Nanobody substitutions against a DsrE family protein from Kineosporia

A surface made largely of alanine, glycine and valine offers few side chains to grip, so a binder has to make do with close fit, exposed backbone groups and the occasional charged neighbour. That is the problem at this mostly helical site on a Kineosporia DsrE family protein. The binding described here, structures and outcomes alike, is predicted by computation and has not been assayed.

The target sequence, possibly one domain of the protein: MADSLVIEVTVGADAPERCNQAFTVAAAACAGGVPVEVWLSGEAAWLGLPGRAGELTLDHTTPLSELLEIVLEVGRVRVCTQAATRRGISLDDLIEPITIGGAASYVERILRDGTQVVVY

The starting nanobody: QVQLQESGGGLVQAGGSLRLSCAASGSISSSRAVGWYRQAPGKQRELLASIVGDTYTLYADSVKDRFTISRDNAKNTVYLQINSLKPEDTAVYYCNSFRGNWDSGWDDYWGQGTQVTVSS

Numbering is sequential along each chain, with no antibody scheme. Initially, the binder's CDR2 lies against the target's Ala27, Ala28, Ala31, Leu67 and Ile70, while CDR3 covers Cys30 to Pro35, Glu37, Val74 and Arg76. Substitutions are always in the binder, and each variant is built on and compared with the best design so far, called the parent sequence.

1. With serine 50 changed to glutamate in CDR2, predicted binding is far weaker than that of the parent sequence. Ser50 sits against the target's Ala31 and hydrogen-bonds to its backbone, whereas the glutamate variant cannot be placed reliably on the target. A longer, charged side chain probably finds neither room nor a compensating charge here. Serine stays.

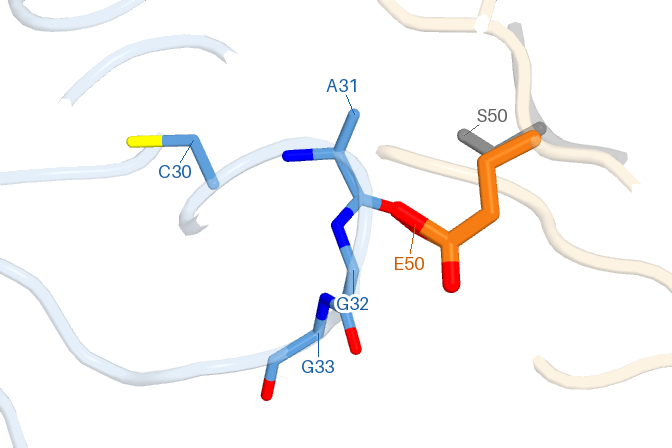
Serine 50 to glutamate beside target residues Cys30 to Gly33, with the old side chain gray, the new one orange and the target's residues blue. Dashes in these pictures mark polar contacts in a single prediction; the text goes by what most predictions agree on, which may be fewer bonds.

2. In the variant taking phenylalanine 98 and glycine 100 to tryptophan, both in CDR3, predicted recognition improves. Phe98 touches the target's Cys30 to Gly33 and Val74; Trp98 keeps Ala31 and Gly33 and hydrogen-bonds to the Cys30 backbone, as an indole NH can and a phenyl ring cannot. Trp100 preserves the glycine's backbone hydrogen bond with the target's Val74 while covering Pro35, Gly75 and Arg76. Either could account for the gain, and both are carried forward.

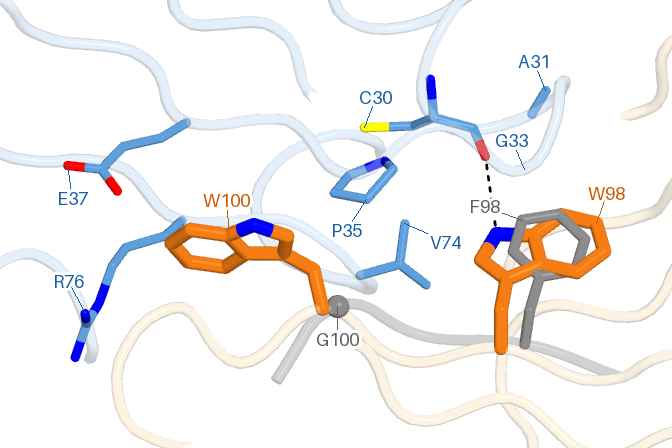
Phenylalanine 98 and glycine 100 to tryptophan, with the target's Cys30, Ala31, Gly33, Pro35, Val74 and Arg76.

3. Change tryptophan 102 to proline in CDR3, and the variant is expected to bind more strongly than its parent. Trp102 rests on the target's Arg76, while Pro102 meets its Pro97 instead, and the binder's Trp106 loses touch with target Gly33. The contacts alone hardly explain a gain, though proline may stiffen the loop in a useful shape. It joins the parent sequence.

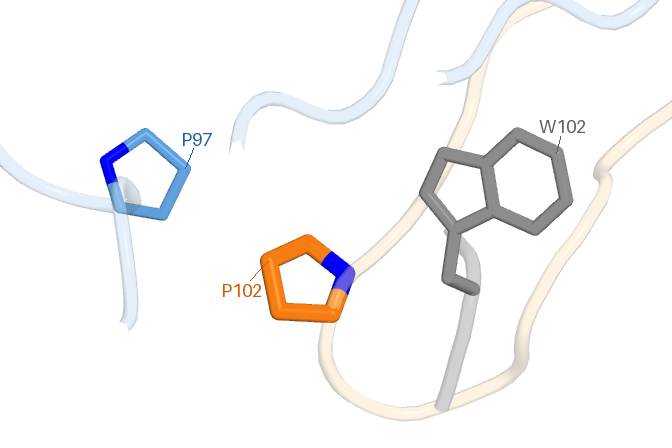
Tryptophan 102 to proline near the target's Pro97, with the old binder laid onto the new pose.

4. Valine 34 to methionine, glycine 53 to arginine and aspartate 108 to asparagine together bring essentially no predicted change. Positions 34 and 108 make no lasting target contact before or after. In CDR2, where Gly53 also makes none, Arg53 lies along the target's Ile70 and forms salt bridges with Glu69 and Glu73. Exposed salt bridges may barely repay the cost of shedding water, or the other substitutions may cancel a benefit. None is kept.

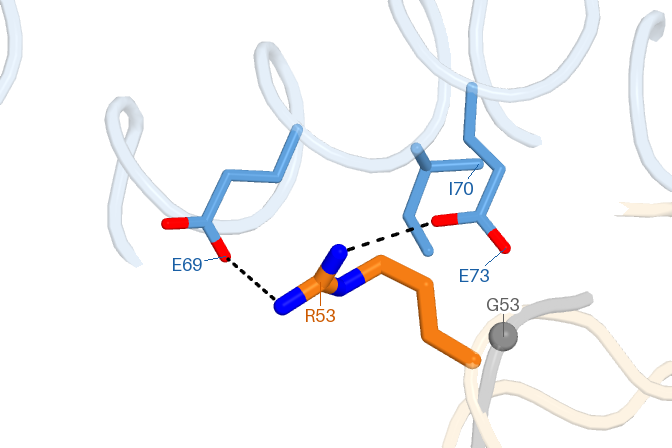
Glycine 53 to arginine, with the target's Glu69, Ile70 and Glu73.

5. For serine 31 to aspartate, leucine 58 to isoleucine and proline 102 to leucine, modelled binding is weaker than the parent's. In CDR1, Ser31 hydrogen-bonds to the target's Glu73; aspartate loses that contact, plausibly through charge repulsion. Ile58 still touches target Ala31 and Leu102 still touches Pro97, and the binder's Trp100 and Trp106 even pick up Pro35 and Gly33, respectively. The lost bond or a looser CDR3 could outweigh those additions. The parent stands.

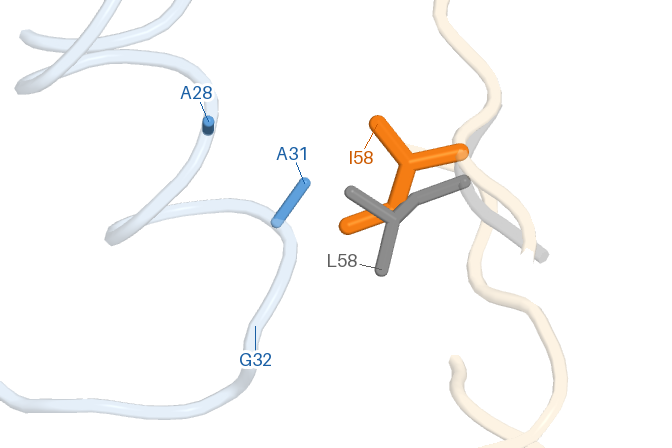
Leucine 58 to isoleucine, with the target's Ala28, Ala31 and Gly32.

6. With alanine 33 to proline in CDR1 and arginine 99 to glutamine in CDR3, predicted recognition is poorer. Both original residues lean on the target's Val74. Pro33 still does, while Gln99 trades that contact for hydrogen bonds to the side chain and backbone of target Glu73. Those bonds may be a poor exchange for covering valine, or proline may strain its loop. Both are dropped.

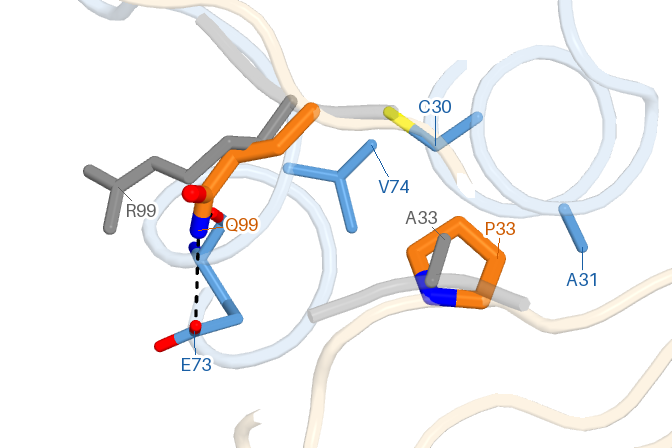
Arginine 99 to glutamine and alanine 33 to proline, with the target's Cys30, Ala31, Glu73 and Val74.

7. The variant combining isoleucine 28 to glycine, valine 52 to isoleucine and glycine 53 to arginine is predicted to bind more strongly. Position 28 stays clear of the target. Val52 touches the target's Ala31 and Ile70, and the longer Ile52 also reaches Cys30, Glu73 and Val74. Arg53 again pairs with Glu69 and Glu73. Since those salt bridges bring no net gain in variant 4, fuller nonpolar packing at 52 is an attractive explanation, though it is not tested alone. All three enter the parent sequence.

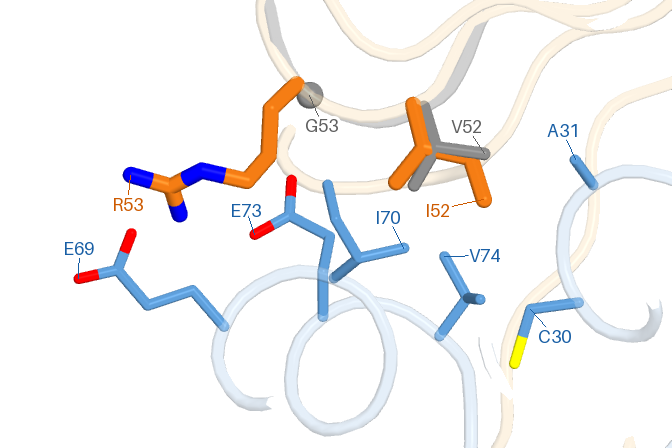
Valine 52 to isoleucine and glycine 53 to arginine, with the target's Cys30, Ala31, Glu69, Ile70, Glu73 and Val74.

8. Serine 31 to lysine, serine 50 to isoleucine and tyrosine 56 to phenylalanine give a large regression in predicted binding. No dependable complex emerges. In the parent, Ser31 now only grazes the target's Glu73, but Ser50 bonds to the Ala31 backbone, and Tyr56 bonds to the Ala28 backbone while covering Ala27, Ala31 and Ile70. Removing both CDR2 hydroxyls could leave those backbone groups without partners. The parent is retained.

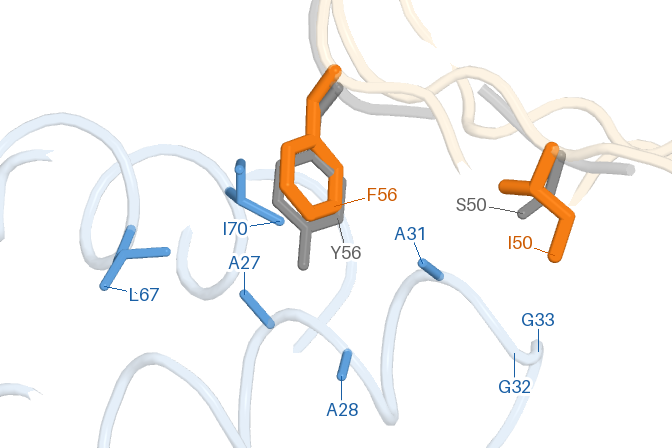
Tyrosine 56 to phenylalanine and serine 50 to isoleucine, with the target's Ala27, Ala28, Ala31, Gly32 and Ile70.

9. With arginine 32 to lysine and arginine 99 to phenylalanine, computed binding is weaker than the parent's. In CDR1, Arg32 only brushes the target's Glu73 and Val74, and Lys32 settles against Glu73. Phe99 touches Val74 just as Arg99 does. These contacts do not explain the decline, although losing a positive charge near an acidic patch might contribute. Both arginines stay.

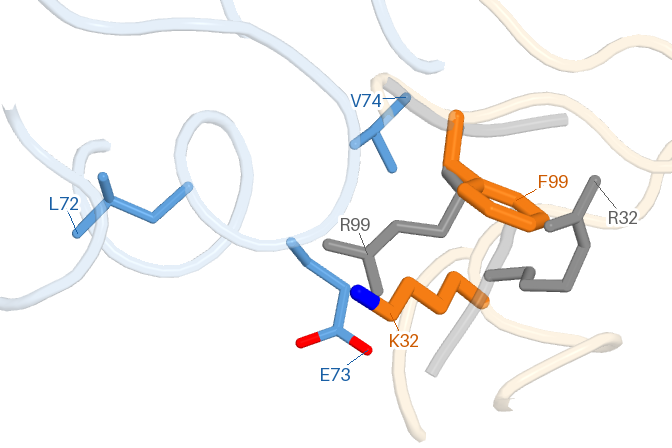
Arginine 99 to phenylalanine and arginine 32 to lysine, with the target's Leu72, Glu73 and Val74.

10. In the variant with tryptophan 98 to serine and tryptophan 106 to leucine, predicted recognition is far poorer. Ser98 loses the bond to the target's Cys30 backbone and only skims Gly33 and Val74. Trp106 spans the target's Pro35, Val36, Val74 and Gly75, of which Leu106 keeps just Pro35. Although Ser50 gains packing against target Ala31, the binder's Ala33, Ile52 and Arg53 each shed a contact, suggesting that shrinking these rings unsettles the wider interface. Neither substitution is kept.

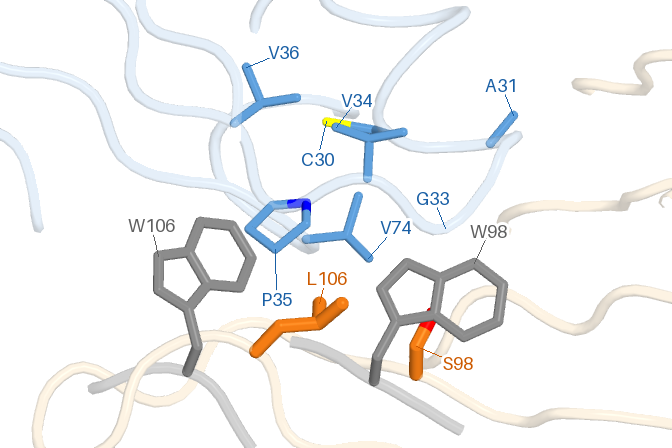
Tryptophan 106 to leucine and tryptophan 98 to serine, with the target's Cys30, Ala31, Gly33, Pro35, Val36 and Val74.

11. Take serine 50 to aspartate and arginine 53 to glutamate, and the variant is expected to bind far less strongly. Its position on the target is uncertain. Glutamate would face the target's Glu69 and Glu73, turning the parent's salt bridges into repulsion, and aspartate would put a charge where serine bonds to the Ala31 backbone. Either could be enough, and the parent continues unchanged.

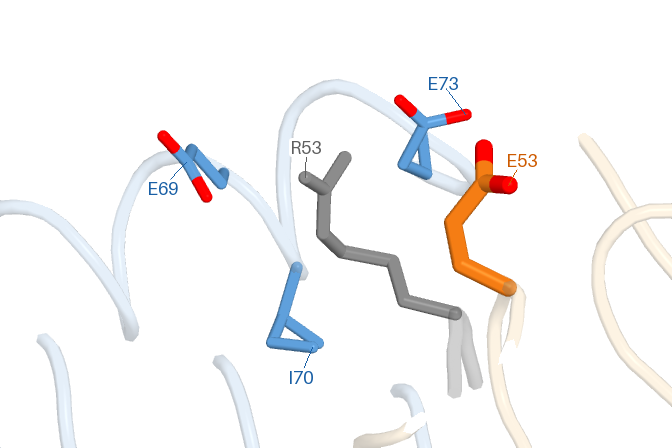
Arginine 53 to glutamate, with the target's Glu69, Ile70 and Glu73.

12. Serine 31 to glycine, serine 50 to arginine and arginine 99 to tyrosine amount to a steep predicted regression. The model offers no trustworthy arrangement. In the parent, Ser31 scarcely meets the target's Glu73, Arg99 touches Val74 and Ser50 bonds to Ala31. Given variant 1, position 50 is the natural suspect, with limited room a likelier common cause than the sign of the charge. Nothing carries forward.

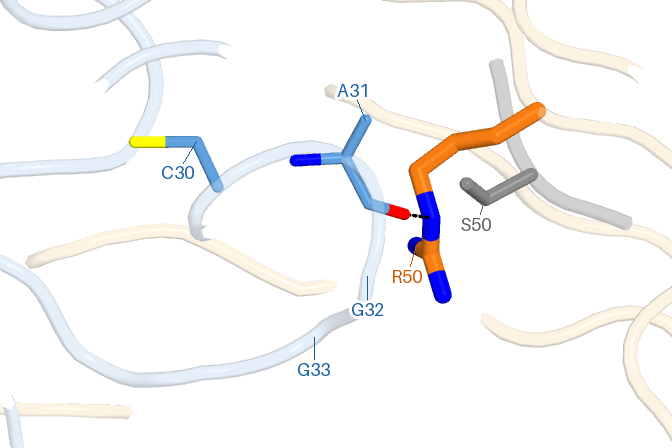
Serine 50 to arginine, with the target's Cys30, Ala31, Gly32 and Gly33.

13. For isoleucine 52 to aspartate, tyrosine 56 to phenylalanine and leucine 58 to glutamine, predicted binding is far weaker, with no credible docking. Ile52 and Leu58 both cover the target's Ala31, and Ile52 also meets Ile70 and Val74. Polar replacements would give up water for a surface offering little in return, while Phe56 lacks the hydroxyl that presumably bonds to the target's Ala28 backbone. The effects cannot be separated, and the parent stands.

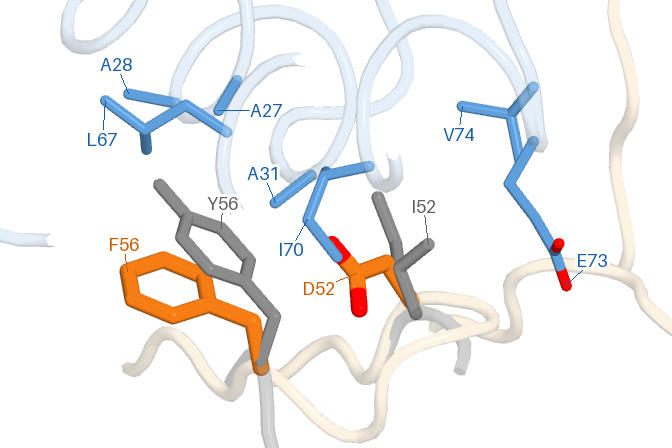
Tyrosine 56 to phenylalanine and isoleucine 52 to aspartate, laid onto the earlier design's pose, with the target's Ala27, Ala28, Ala31, Ile70 and Val74.

14. With isoleucine 52 to arginine and arginine 99 to tyrosine, modelled recognition is much poorer. No well-defined complex remains to inspect. Target glutamates are nearby, but Ile52 nestles among Cys30, Ala31, Ile70 and Val74, where a long charged group probably fits badly. Tyr99 may also disturb the parent's contact with Val74. Both are discarded.

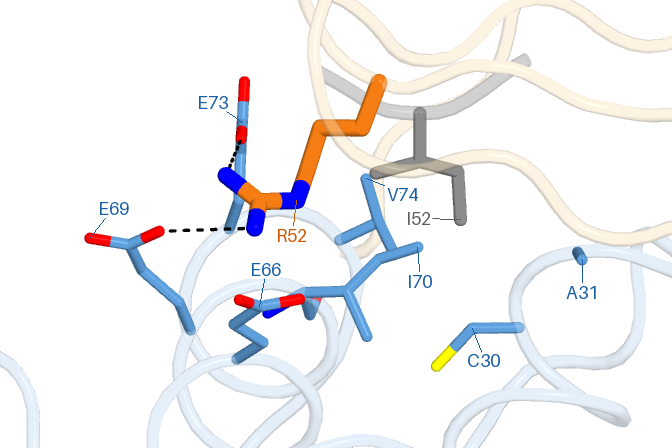
Isoleucine 52 to arginine, with the target's Cys30, Ala31, Glu69, Ile70, Glu73 and Val74.

15. The variant with arginine 32 to histidine, arginine 53 to tyrosine and tryptophan 98 to tyrosine is predicted to bind much less strongly. His32 and Tyr53 both hydrogen-bond to the target's Glu73, the histidine through its backbone, but the salt bridges are gone. Tyr98 bonds to the backbone of target Val34 instead of Cys30 and leaves Ala31. The binder's Ala33 and Arg99 also lose Val74, and Ile52 loses Glu73. The new bonds apparently cannot replace the charge pairing and fit, so the parent is kept.

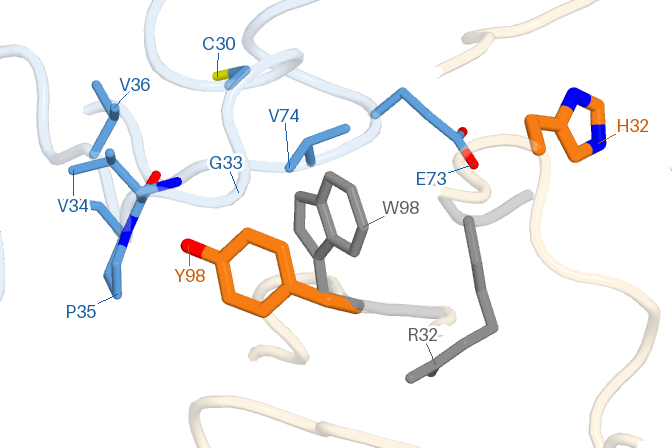
Tryptophan 98 to tyrosine and arginine 32 to histidine, with the target's Cys30, Gly33, Val34, Glu73 and Val74.

16. Serine 50 to aspartate with leucine 58 to glutamate is a large predicted step down from the parent, and the binding geometry is unresolved. Both original residues address the target's Ala31, serine by a hydrogen bond and leucine by nonpolar contact. Carboxylates there would probably be poorly solvated and might repel each other. Neither is adopted.

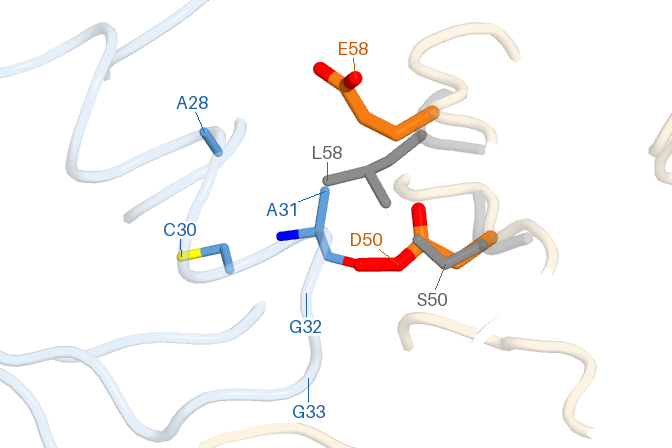
Leucine 58 to glutamate and serine 50 to aspartate, with the target's Ala28, Cys30, Ala31, Gly32 and Gly33.

The best design overall is variant 7, carrying Gly28, Ile52, Arg53, Trp98, Trp100 and Pro102. It is predicted to bind far better than the starting nanobody, with a confidently modelled interface.

Its sequence: QVQLQESGGGLVQAGGSLRLSCAASGSGSSSRAVGWYRQAPGKQRELLASIIRDTYTLYADSVKDRFTISRDNAKNTVYLQINSLKPEDTAVYYCNSWRWNPDSGWDDYWGQGTQVTVSS

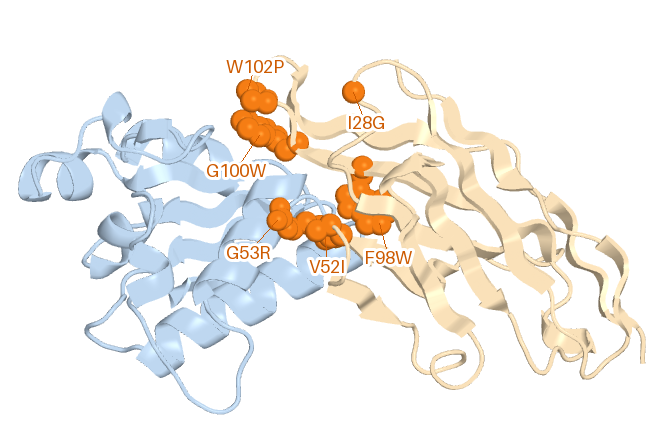
The whole final complex, with the target pale blue, the binder pale orange and side chains that differ from the start as orange spheres.

The predictions favor a binder that covers the target's Ala31, Ile70 and Val74 closely while satisfying nearby backbone groups. In CDR2, that means a small serine at 50, isoleucine at 52, tyrosine at 56 and leucine at 58, with arginine at 53 facing the target's Glu69 and Glu73. In CDR3, they favor tryptophan at 98 for the target's Cys30 backbone, broad tryptophan rings at 100 and 106 around its Val74 and Gly75, arginine at 99 and proline at 102. Only the preferences at 50 and 102 have support from single substitutions; the rest are inferred from combinations.

The things to avoid are bulk or charge at 50, charged or polar groups at 52 and 58, acids facing the target's glutamates, and smaller side chains at 98 and 106. In these models, extra hydrogen bonds to the target's Glu73 are no guarantee of a gain when nonpolar contact is lost alongside them.